# Replacements in a nanobody directed at UPF0102 protein BN491_01312

The target was UPF0102 protein BN491_01312 from Eubacteriales: MERLNIENGSKQQRIGARGERLARLYLRLHGYRILQRNYRVAHKEIDIIAKKGSTVAFVEVKTALDSKELPPMLRVGSAKRANMAYAAKYFAANYRQKAVYYRFDIIEVILSEHKIRHIENAFTI

The starting binder was a nanobody (VHH): QVQLVESGGGLVQAGGSLRLSCAASGITFIIEGYGWYRQAPGKERELVAGISYFISSTYYADSVKGRFTISRDNAKNTVYLQMNSLKPEDTAVYYCAADSGDEDDYDYWGQGTQVTVSS

Backbone model:
């Protein structure tokens, strides 16, 4: 039990890191430029900040090894949305470009199924 | 040290074909995908074609769809760009980029190969 829990925690970190790398590749291949990764302000975190045209996307990456183990379609809870909004507001204040639209996206990565799903405008604040 | 070397560029008449190659060496990790970019004088570099190893999918800019084909040879760590029905507006320096799984998520880039399409 204890050894398996430790291994699962370390495995979960590796799964999440690969998912984030794959999501960044996916975004690049779909015309986005990565502006920031693992952006952090006051302990609030955004996994990816990416730009395509006049749109800046704040992206949450949800990764699972298998769709049965952890459904990647889990909603982003209100606390997570608030944390992302805080960090996004700080980023936008320092970015200060005209005619730029901001949105919040989710990218779901299912490693064993080789699937990536990009949900644009997944939530608003 | 990862190195990417492009080859296959040159001068070609409009309507002709070229095949670009990008050979990767010094790889100590899994490459997740490749992109072909091009940059014409006075323009920004743009993604032309890309391939994701993970989802086994390809991407093409609208300006090249149906004319260009990206492919790979994993045994040789090489990616190709077959360019058919070339037009003068395809004239640019073409760059290969690899998106690896290492900590540097930006890219290993080649030095580029010139493609010139005359009318």
């Amino acid at each position: 039990m204890e050894r398996l829990n430790i291994e699962n925690g370390s495995k979960q970190q590796r799964i999440g890191a690969r998912g984030e790398r794959l999501a960044r590749l996916y975004l690049r291949l779909h015309g986005y430029r990565i502006l920031q990764r693992n952006y952090r302000v006051a302990h609030k975190e955004i996994d990816i900040i990416a730009k395509k045209g006049s749109t800046v996307a704040f992206v949450e990456v949800k990764t699972a090894l298998d769709s049965k183990e952890l459904p990647p379609m889990l909603r982003v809870g209100s606390a997570k949305r608030a944390n992302m909004a805080y960090a996004a507001k700080y980023f936008a204040a320092n970015y200060r470009q005209k005619a730029v639209y901001y949105r919040f996206d989710i990218i779901e990565v299912i490693l064993s199924e080789h699937k990536i799903r990009h949900i644009e405008n997944a939530f608003t604040i | 040290q990862v190195q990417l070397v492009e080859s296959g560029g040159g001068l070609v008449q409009a309507g002709g074909s070229l095949r670009l190659s990008c050979a990767a060496s010094g790889i100590t990790f899994i490459i997740e995908g490749y992109g072909w970019y091009r940059q014409a004088p006075g323009k920004e570099r743009e993604l032309v074609a890309g391939i994701s190893y993970f989802i086994s999918s390809t991407y093409y800019a609208d300006s090249v769809k149906g004319r260009f084909t990206i492919s790979r040879d994993n045994a040789k760590n090489t990616v190709y760009l077959q360019m058919n029905s070339l037009k003068p507006e395809d004239t640019a320096v073409y760059y290969c980029a690899a998106d690896s799984g290492d900590e540097d998520d930006y890219d290993y880039w080649g030095q580029g190969t010139q493609v010139t399409v005359s009318s």

The site centered on a helical stretch of the target, where Leu22, Leu25, Tyr26 and Leu29 formed a hydrophobic face ending at His30. Target Val109, Leu111 and the strand from His114 to Ile116 extended that surface, and Arg18, Arg21, Arg24, Arg28 and Arg37 gave it a basic rim. The nanobody began with CDR2 on the hydrophobic part and an acidic CDR3 along the rim.

All structures and binding outcomes here were predicted by computation, and none came from an experiment. Numbering runs sequentially along each chain, without an antibody scheme. Each design was made from, and compared with, the best binder so far, called the template.

## Design 1: Phe54 to Gly

Phe54 in CDR2 lay against target Leu22, Val109, Leu111, His114 and Ile116, with a backbone hydrogen bond to His114. With glycine there, computed binding went down sharply. The nanobody could no longer be placed reliably, probably because the ring had anchored the loop and glycine left it both bare and more flexible.

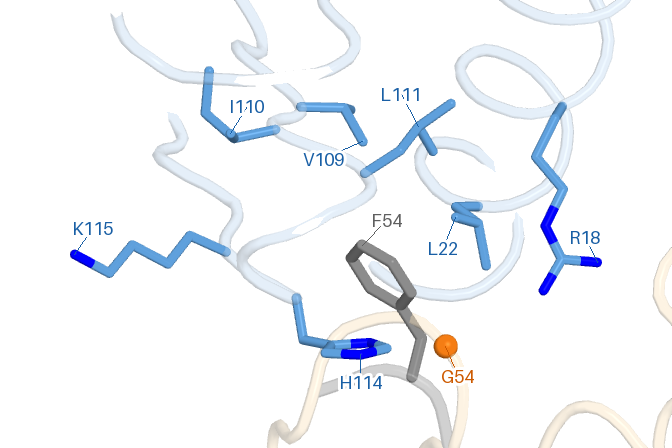
Phe54 to Gly near target Leu22, Val109, Leu111 and His114, with the old side chain in gray, the new residue in orange and target residues in blue. The close-ups each come from a single predicted structure, whose polar contacts are dashed; some don't hold up in repeat predictions, and the text doesn't count them.

## Design 2: Tyr59 to Met

Tyr59 in CDR2 rested on target Leu29. Methionine left computed binding about level and was not kept. It reached target Leu29 and His30, suggesting that a flexible hydrophobic chain could stand in for the ring.

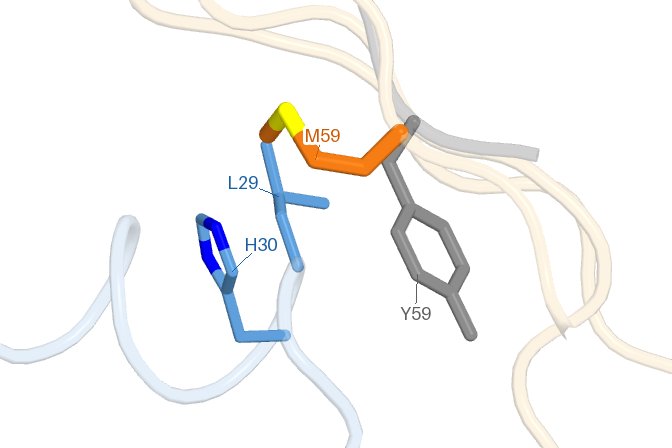
Tyr59 to Met beside target Leu29 and His30.

## Design 3: Gly33 to Asp

Gly33 in CDR1 only grazed target Leu25. Aspartate was computed to be strongly unfavorable. No dependable binding mode emerged, plausibly because a carboxylate had been forced into a tight space facing leucine.

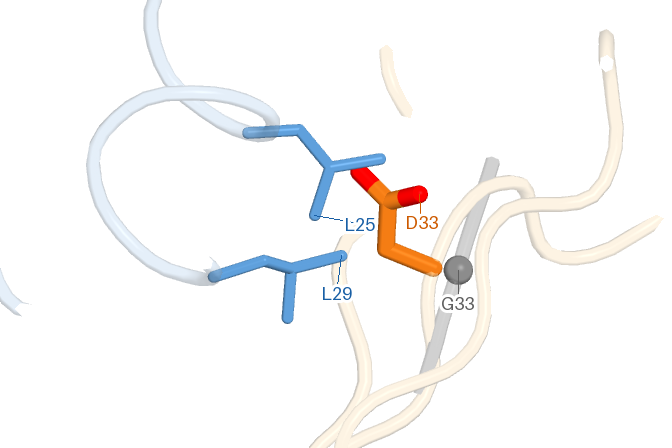
Gly33 to Asp, superimposed on the template's pose, with target Leu25 and Leu29.

## Design 4: Glu32 to Gln, Phe54 to Leu, Asp107 to Asn

Glu32 in CDR1 formed a salt bridge with target Arg18 and leaned on Leu22. Binder Phe54 filled the patch around target Leu111, while Asp107 in CDR3 brushed target Arg28. Together the replacements sent computed binding far down, and the pose became uncertain. Removing negative charge beside arginines and shrinking the aromatic anchor could each have contributed.

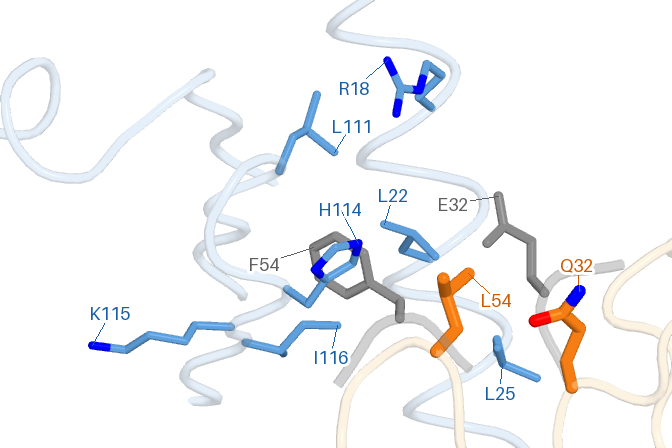
Phe54 to Leu and Glu32 to Gln, with target Arg18, Leu22, Leu111 and Ile116.

## Design 5: Glu32 to Tyr, Asp107 to Ala

The same acids were replaced, Glu32 from its pairing with target Arg18 and Asp107 from beside target Arg28. This pair was computed to be very unfavorable and gave no trustworthy complex. Binder Phe54 was intact, so lost charge or the bulk of tyrosine was a likely cause.

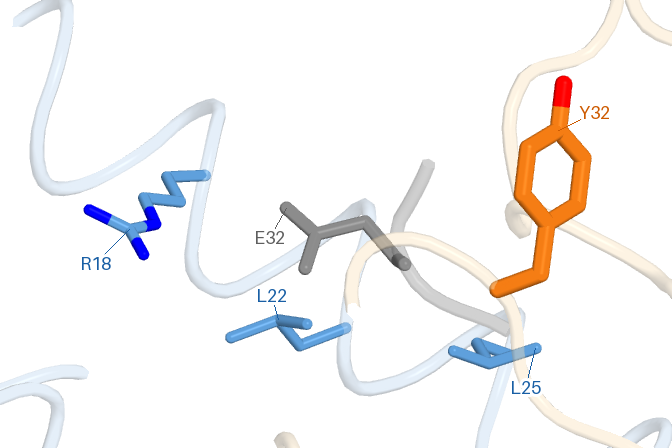
Glu32 to Tyr near target Arg18, Leu22 and Leu25.

## Design 6: Gly50 to Leu

Gly50 in CDR2 made only glancing contact with target Leu29. Leucine was computed to be roughly neutral, and the template stayed. The new side chain met target Leu25, Arg28 and Leu29, but binder framework residue Leu47 lost its hold on Leu29, so gains and losses may have cancelled.

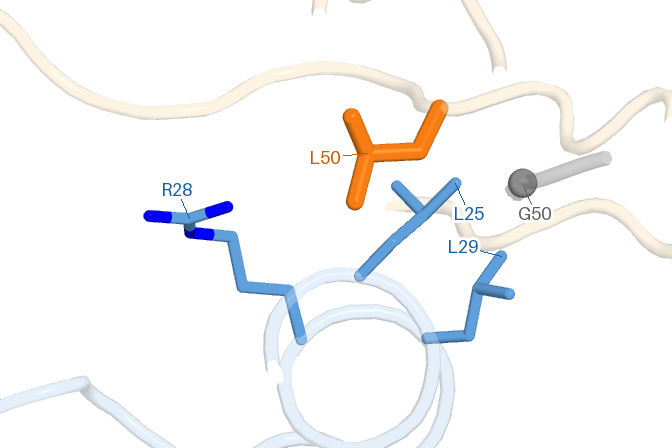
Gly50 to Leu with target Leu25, Arg28 and Leu29.

## Design 7: Gly33 to Lys, Asp99 to Ser

Binder Gly33 sat at the edge of target Leu25, while Asp99 in CDR3 lay against that leucine and formed a salt bridge with target Arg28. Computed binding went down steeply, leaving no well-defined pose. Crowding at position 33 would fit both this lysine and the earlier aspartate, although losing the salt bridge could also have mattered.

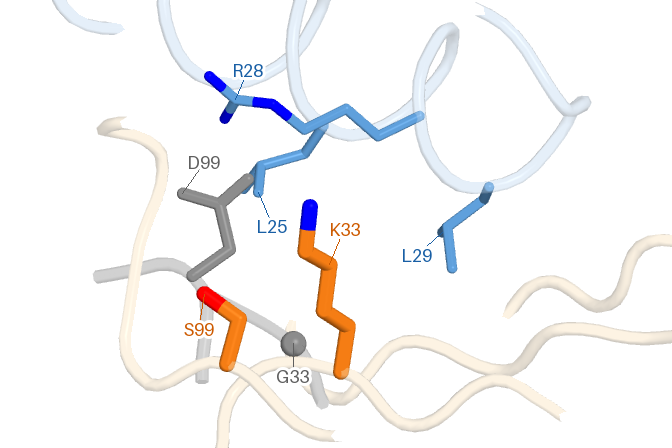
Gly33 to Lys and Asp99 to Ser near target Leu25, Arg28 and Leu29.

## Design 8: Glu32 to Ser

Here Glu32, the partner of target Arg18 and Leu22, was replaced alone. Computed binding went down. Serine only skimmed target Leu22 and Leu25 and could make no salt bridge, which suggested that the acid had been useful beside the basic rim.

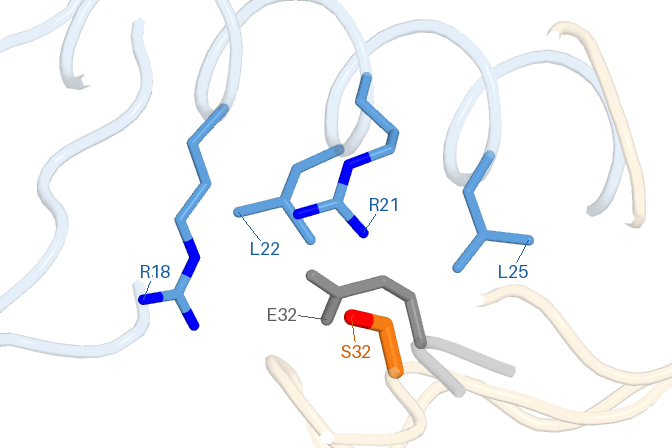
Glu32 to Ser with target Arg18, Arg21, Leu22 and Leu25.

## Design 9: Ser52 to Phe

Ser52 in CDR2 hardly reached target Leu25 and Leu29. Phenylalanine was computed to be favorable, and this design became the template. The ring spread across target Leu22, Leu25, Tyr26, Leu29 and Ile116, apparently burying hydrophobic surface that the small, polar serine had left uncovered.

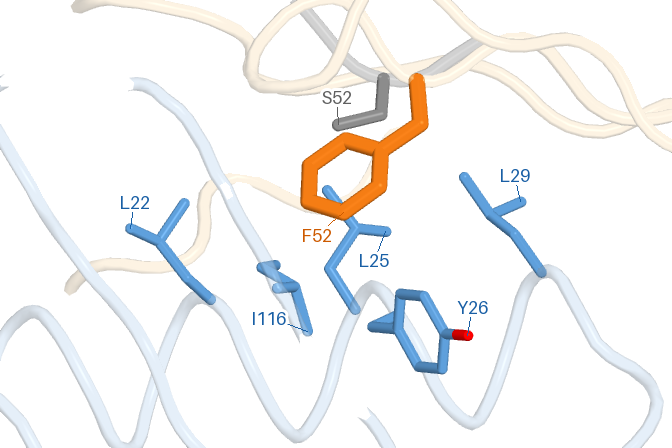
Ser52 to Phe among target Leu22, Leu25, Tyr26, Leu29 and Ile116.

## Design 10: Gly101 to Ala, Asp107 to Glu

In the new template's CDR3, Gly101 made a backbone hydrogen bond to target Arg21, and Asp107 now formed a salt bridge with target Arg28. Computed binding went up, and both replacements were carried forward.

Both interactions survived, while alanine added packing against target Arg21 and Leu22, and binder Asp102 gained a salt bridge to target Arg18. The methyl group may have steadied the loop, or glutamate may have reached its partner more comfortably; their contributions were not separated.

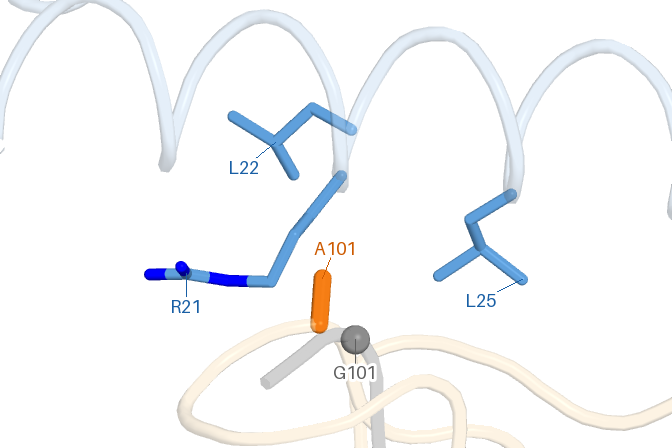
Gly101 to Ala beside target Arg21, Leu22 and Leu25.

## Design 11: Ile55 to Asp

Ile55 in CDR2 touched target Tyr26, Lys115 and Ile116. With aspartate, computed binding went up, giving the next template. Only the Tyr26 contact remained at this position, but binder Ser57 gained a hydrogen bond to target His30, Phe54 gained contact with target Val109, and Asp105 made a backbone hydrogen bond to target Arg28. The benefit may have come from the loops settling differently, or from negative charge near a basic surface.

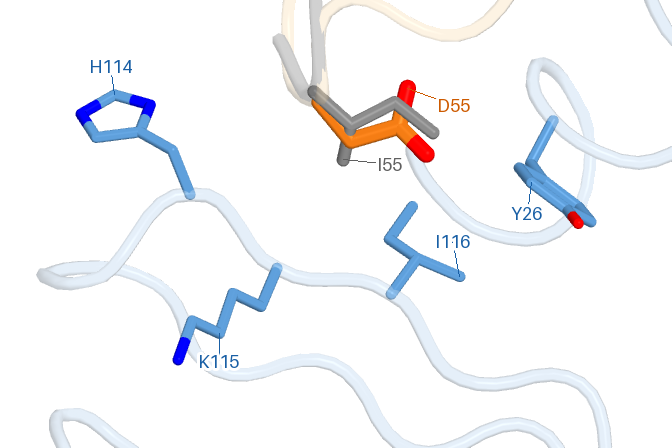
Ile55 to Asp with target Tyr26, His114, Lys115 and Ile116.

## Design 12: Gly35 to Tyr, Asp55 to Thr, Ser57 to Arg

Binder Gly35 lay just within reach of target Leu29, Asp55 rested on target Tyr26, and Ser57 was hydrogen bonded to target His30. The combination was computed to be highly unfavorable. Tyrosine found target Leu29 and threonine shifted to target Ile116, but arginine had no stable partner. The lost His30 bond and a more positive loop facing a basic target were both plausible costs.

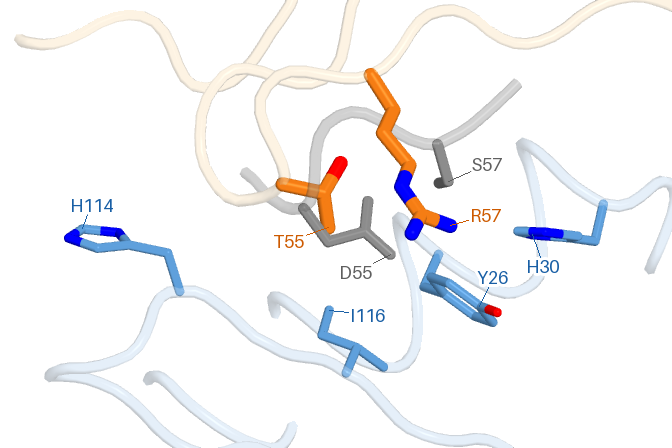
Asp55 to Thr and Ser57 to Arg near target Tyr26, His30 and Ile116.

## Design 13: Ser57 to Tyr

This replacement altered only Ser57, the hydrogen-bond partner of target His30. Computed binding went down by a large margin. Tyrosine lay against the histidine without bonding to it, and binder Asp105 lost its backbone bond to target Arg28. A hydroxyl on so long a side chain probably could not sit where serine's had.

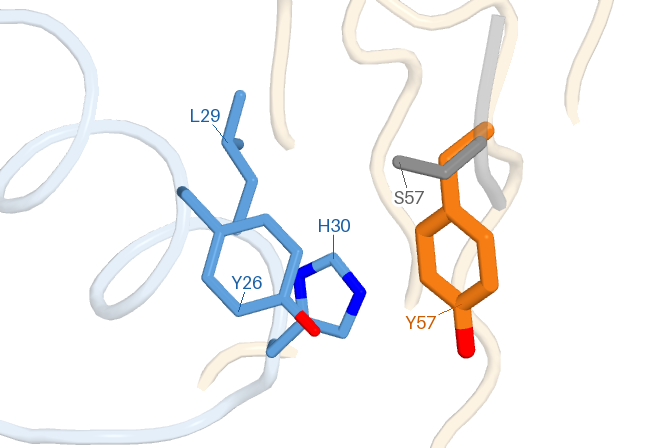
Ser57 to Tyr with target Tyr26, Leu29 and His30.

## Design 14: Glu32 to Asp, Asp99 to Phe, Asp105 to Glu

By now binder Glu32 leaned on target Leu25. Asp99 touched the same leucine and paired with target Arg28, while Asp105 formed salt bridges with target Arg24, Arg28 and Arg37. The three replacements were computed to be favorable together, and all entered the template.

Phe99 exchanged a salt bridge for packing against target Leu25, Arg28 and Leu29. Glu105 kept the bridges to target Arg24 and Arg37 and lay along Arg21, whereas Asp32 made little contact. Fuller cover of the leucines was a reasonable explanation, but no replacement could be credited alone.

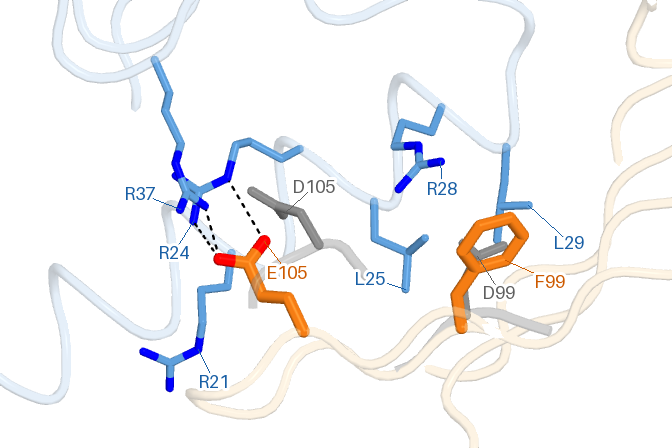
Asp105 to Glu and Asp99 to Phe with target Arg21, Arg24, Leu25, Arg28, Leu29 and Arg37.

## Design 15: Thr58 to Gln

Thr58 in CDR2 had only marginal contact with target His30. Computed binding was essentially unchanged, and threonine was retained. Glutamine stayed just as peripheral, presumably leaving little to gain or lose.

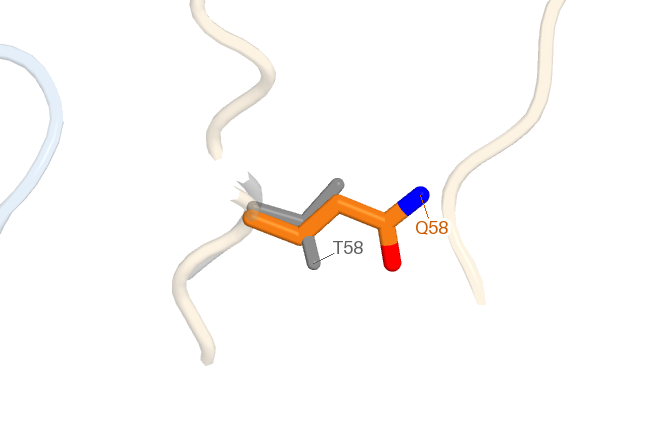
Thr58 to Gln, with no target residue near enough to be drawn.

## Design 16: Asp32 to Asn, Phe54 to Ser, Phe99 to Ile

Binder Asp32 grazed target Leu25, Phe54 spanned the patch from target Leu22 to Ile116, and Phe99 covered target Leu25, Arg28 and Leu29. Computed binding went a long way down. Serine held only target His114, with a hydrogen bond to its backbone, and isoleucine held only target Leu25. Asparagine settled against target Leu22 and Leu25, but binder Phe52 lost target Leu22 and Leu29. The broad loss of hydrophobic contact probably outweighed the additions.

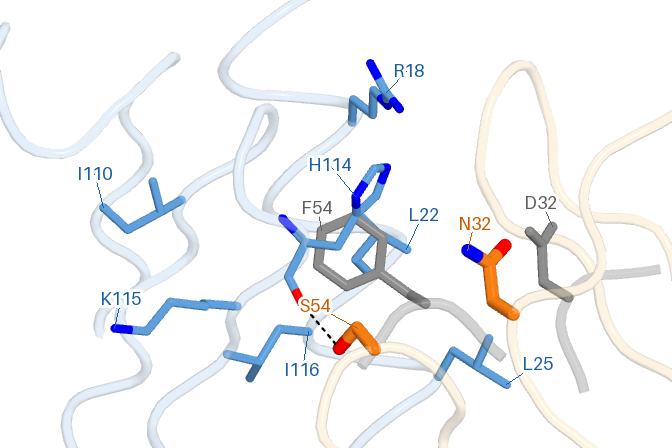
Phe54 to Ser and Asp32 to Asn near target Leu22, Leu25, His114 and Ile116.

## Design 17: Ser100 to Phe, Glu105 to Asp

Ser100 in CDR3 skirted target Leu25, and Glu105 bridged target Arg24 and Arg37. The pair was computed to be about neutral and was not adopted. The new ring found no more surface than serine had, while aspartate kept both bridges and regained target Arg28. Either acid therefore seemed acceptable at position 105.

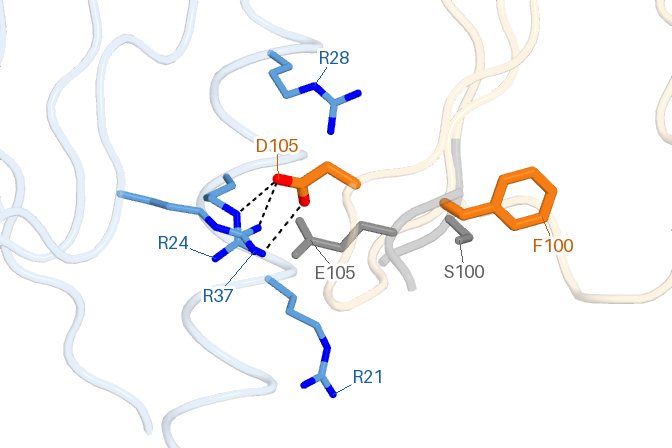
Glu105 to Asp and Ser100 to Phe with target Arg21, Arg24, Arg28 and Arg37.

## Design 18: Ser57 to Tyr

Ser57, still hydrogen bonded to target His30, was replaced with tyrosine in the newer template. Computed binding went down, though less severely than in design 13. The ring again gave packing in place of the bond, and contacts from binder Asp55 to target Tyr26 and from binder Tyr59 to target Lys52 disappeared. Its bulk may have displaced the neighboring loop residues.

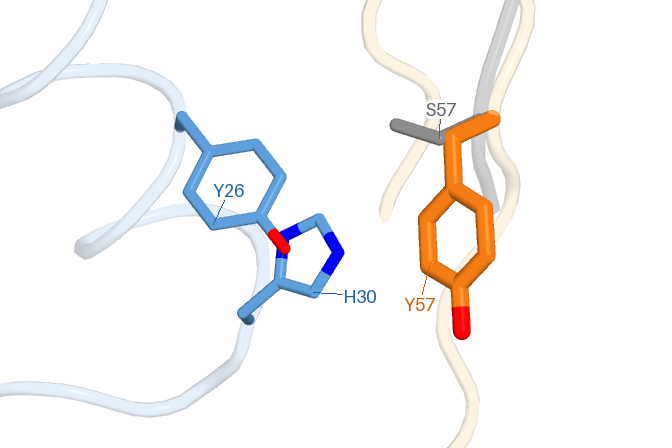
Ser57 to Tyr beside target Tyr26 and His30.

## The resulting nanobody

Design 14 was the best overall: QVQLVESGGGLVQAGGSLRLSCAASGITFIIDGYGWYRQAPGKERELVAGIFYFDSSTYYADSVKGRFTISRDNAKNTVYLQMNSLKPEDTAVYYCAAFSADEDEYEYWGQGTQVTVSS

It carried Glu32 to Asp, Ser52 to Phe, Ile55 to Asp, Asp99 to Phe, Gly101 to Ala, Asp105 to Glu and Asp107 to Glu. Its computed binding was far above that of the starting nanobody, and its interface was predicted with confidence.

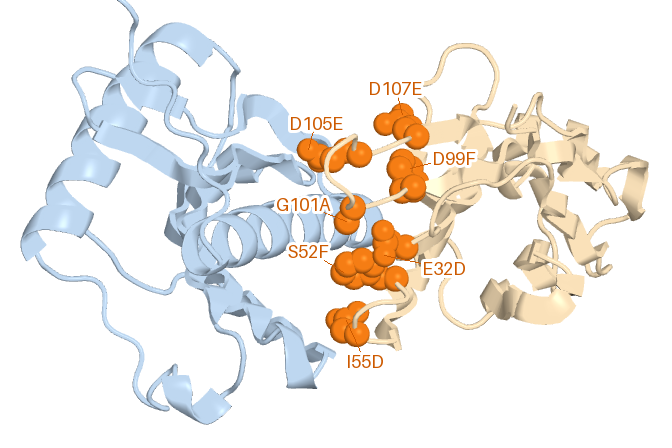
The whole final complex, with the target in pale blue, the binder in pale orange and side chains that differ from the start as orange spheres.

## What this target wanted from a binder

The predictions favored an aromatic center: binder Phe52 and Phe99 over the target's helical leucines, and Phe54 between target Leu22 and the neighboring strands. Binder Leu47 and Tyr59 added cover on target Leu29, with methionine tolerated at 59.

Around that center, they favored acids and small side chains. An acid at binder 105 paired with target Arg24 and Arg37, Glu107 paired with target Arg28, and Ala101 and Asp102 made backbone hydrogen bonds to target Arg21. Aspartate was preferred to isoleucine at binder 55, and serine suited 57, where it could bond to target His30.

The predictions argued against shrinking Phe54, putting a charged side chain in place of Gly33, enlarging Ser57 or giving up the acid at 32, although some of that evidence came from combined replacements. Designs with extra bulk at binder 50, 58 or 100 brought no computed gain. The clearest case for a larger side chain was at 52, where a small residue had faced open hydrophobic surface.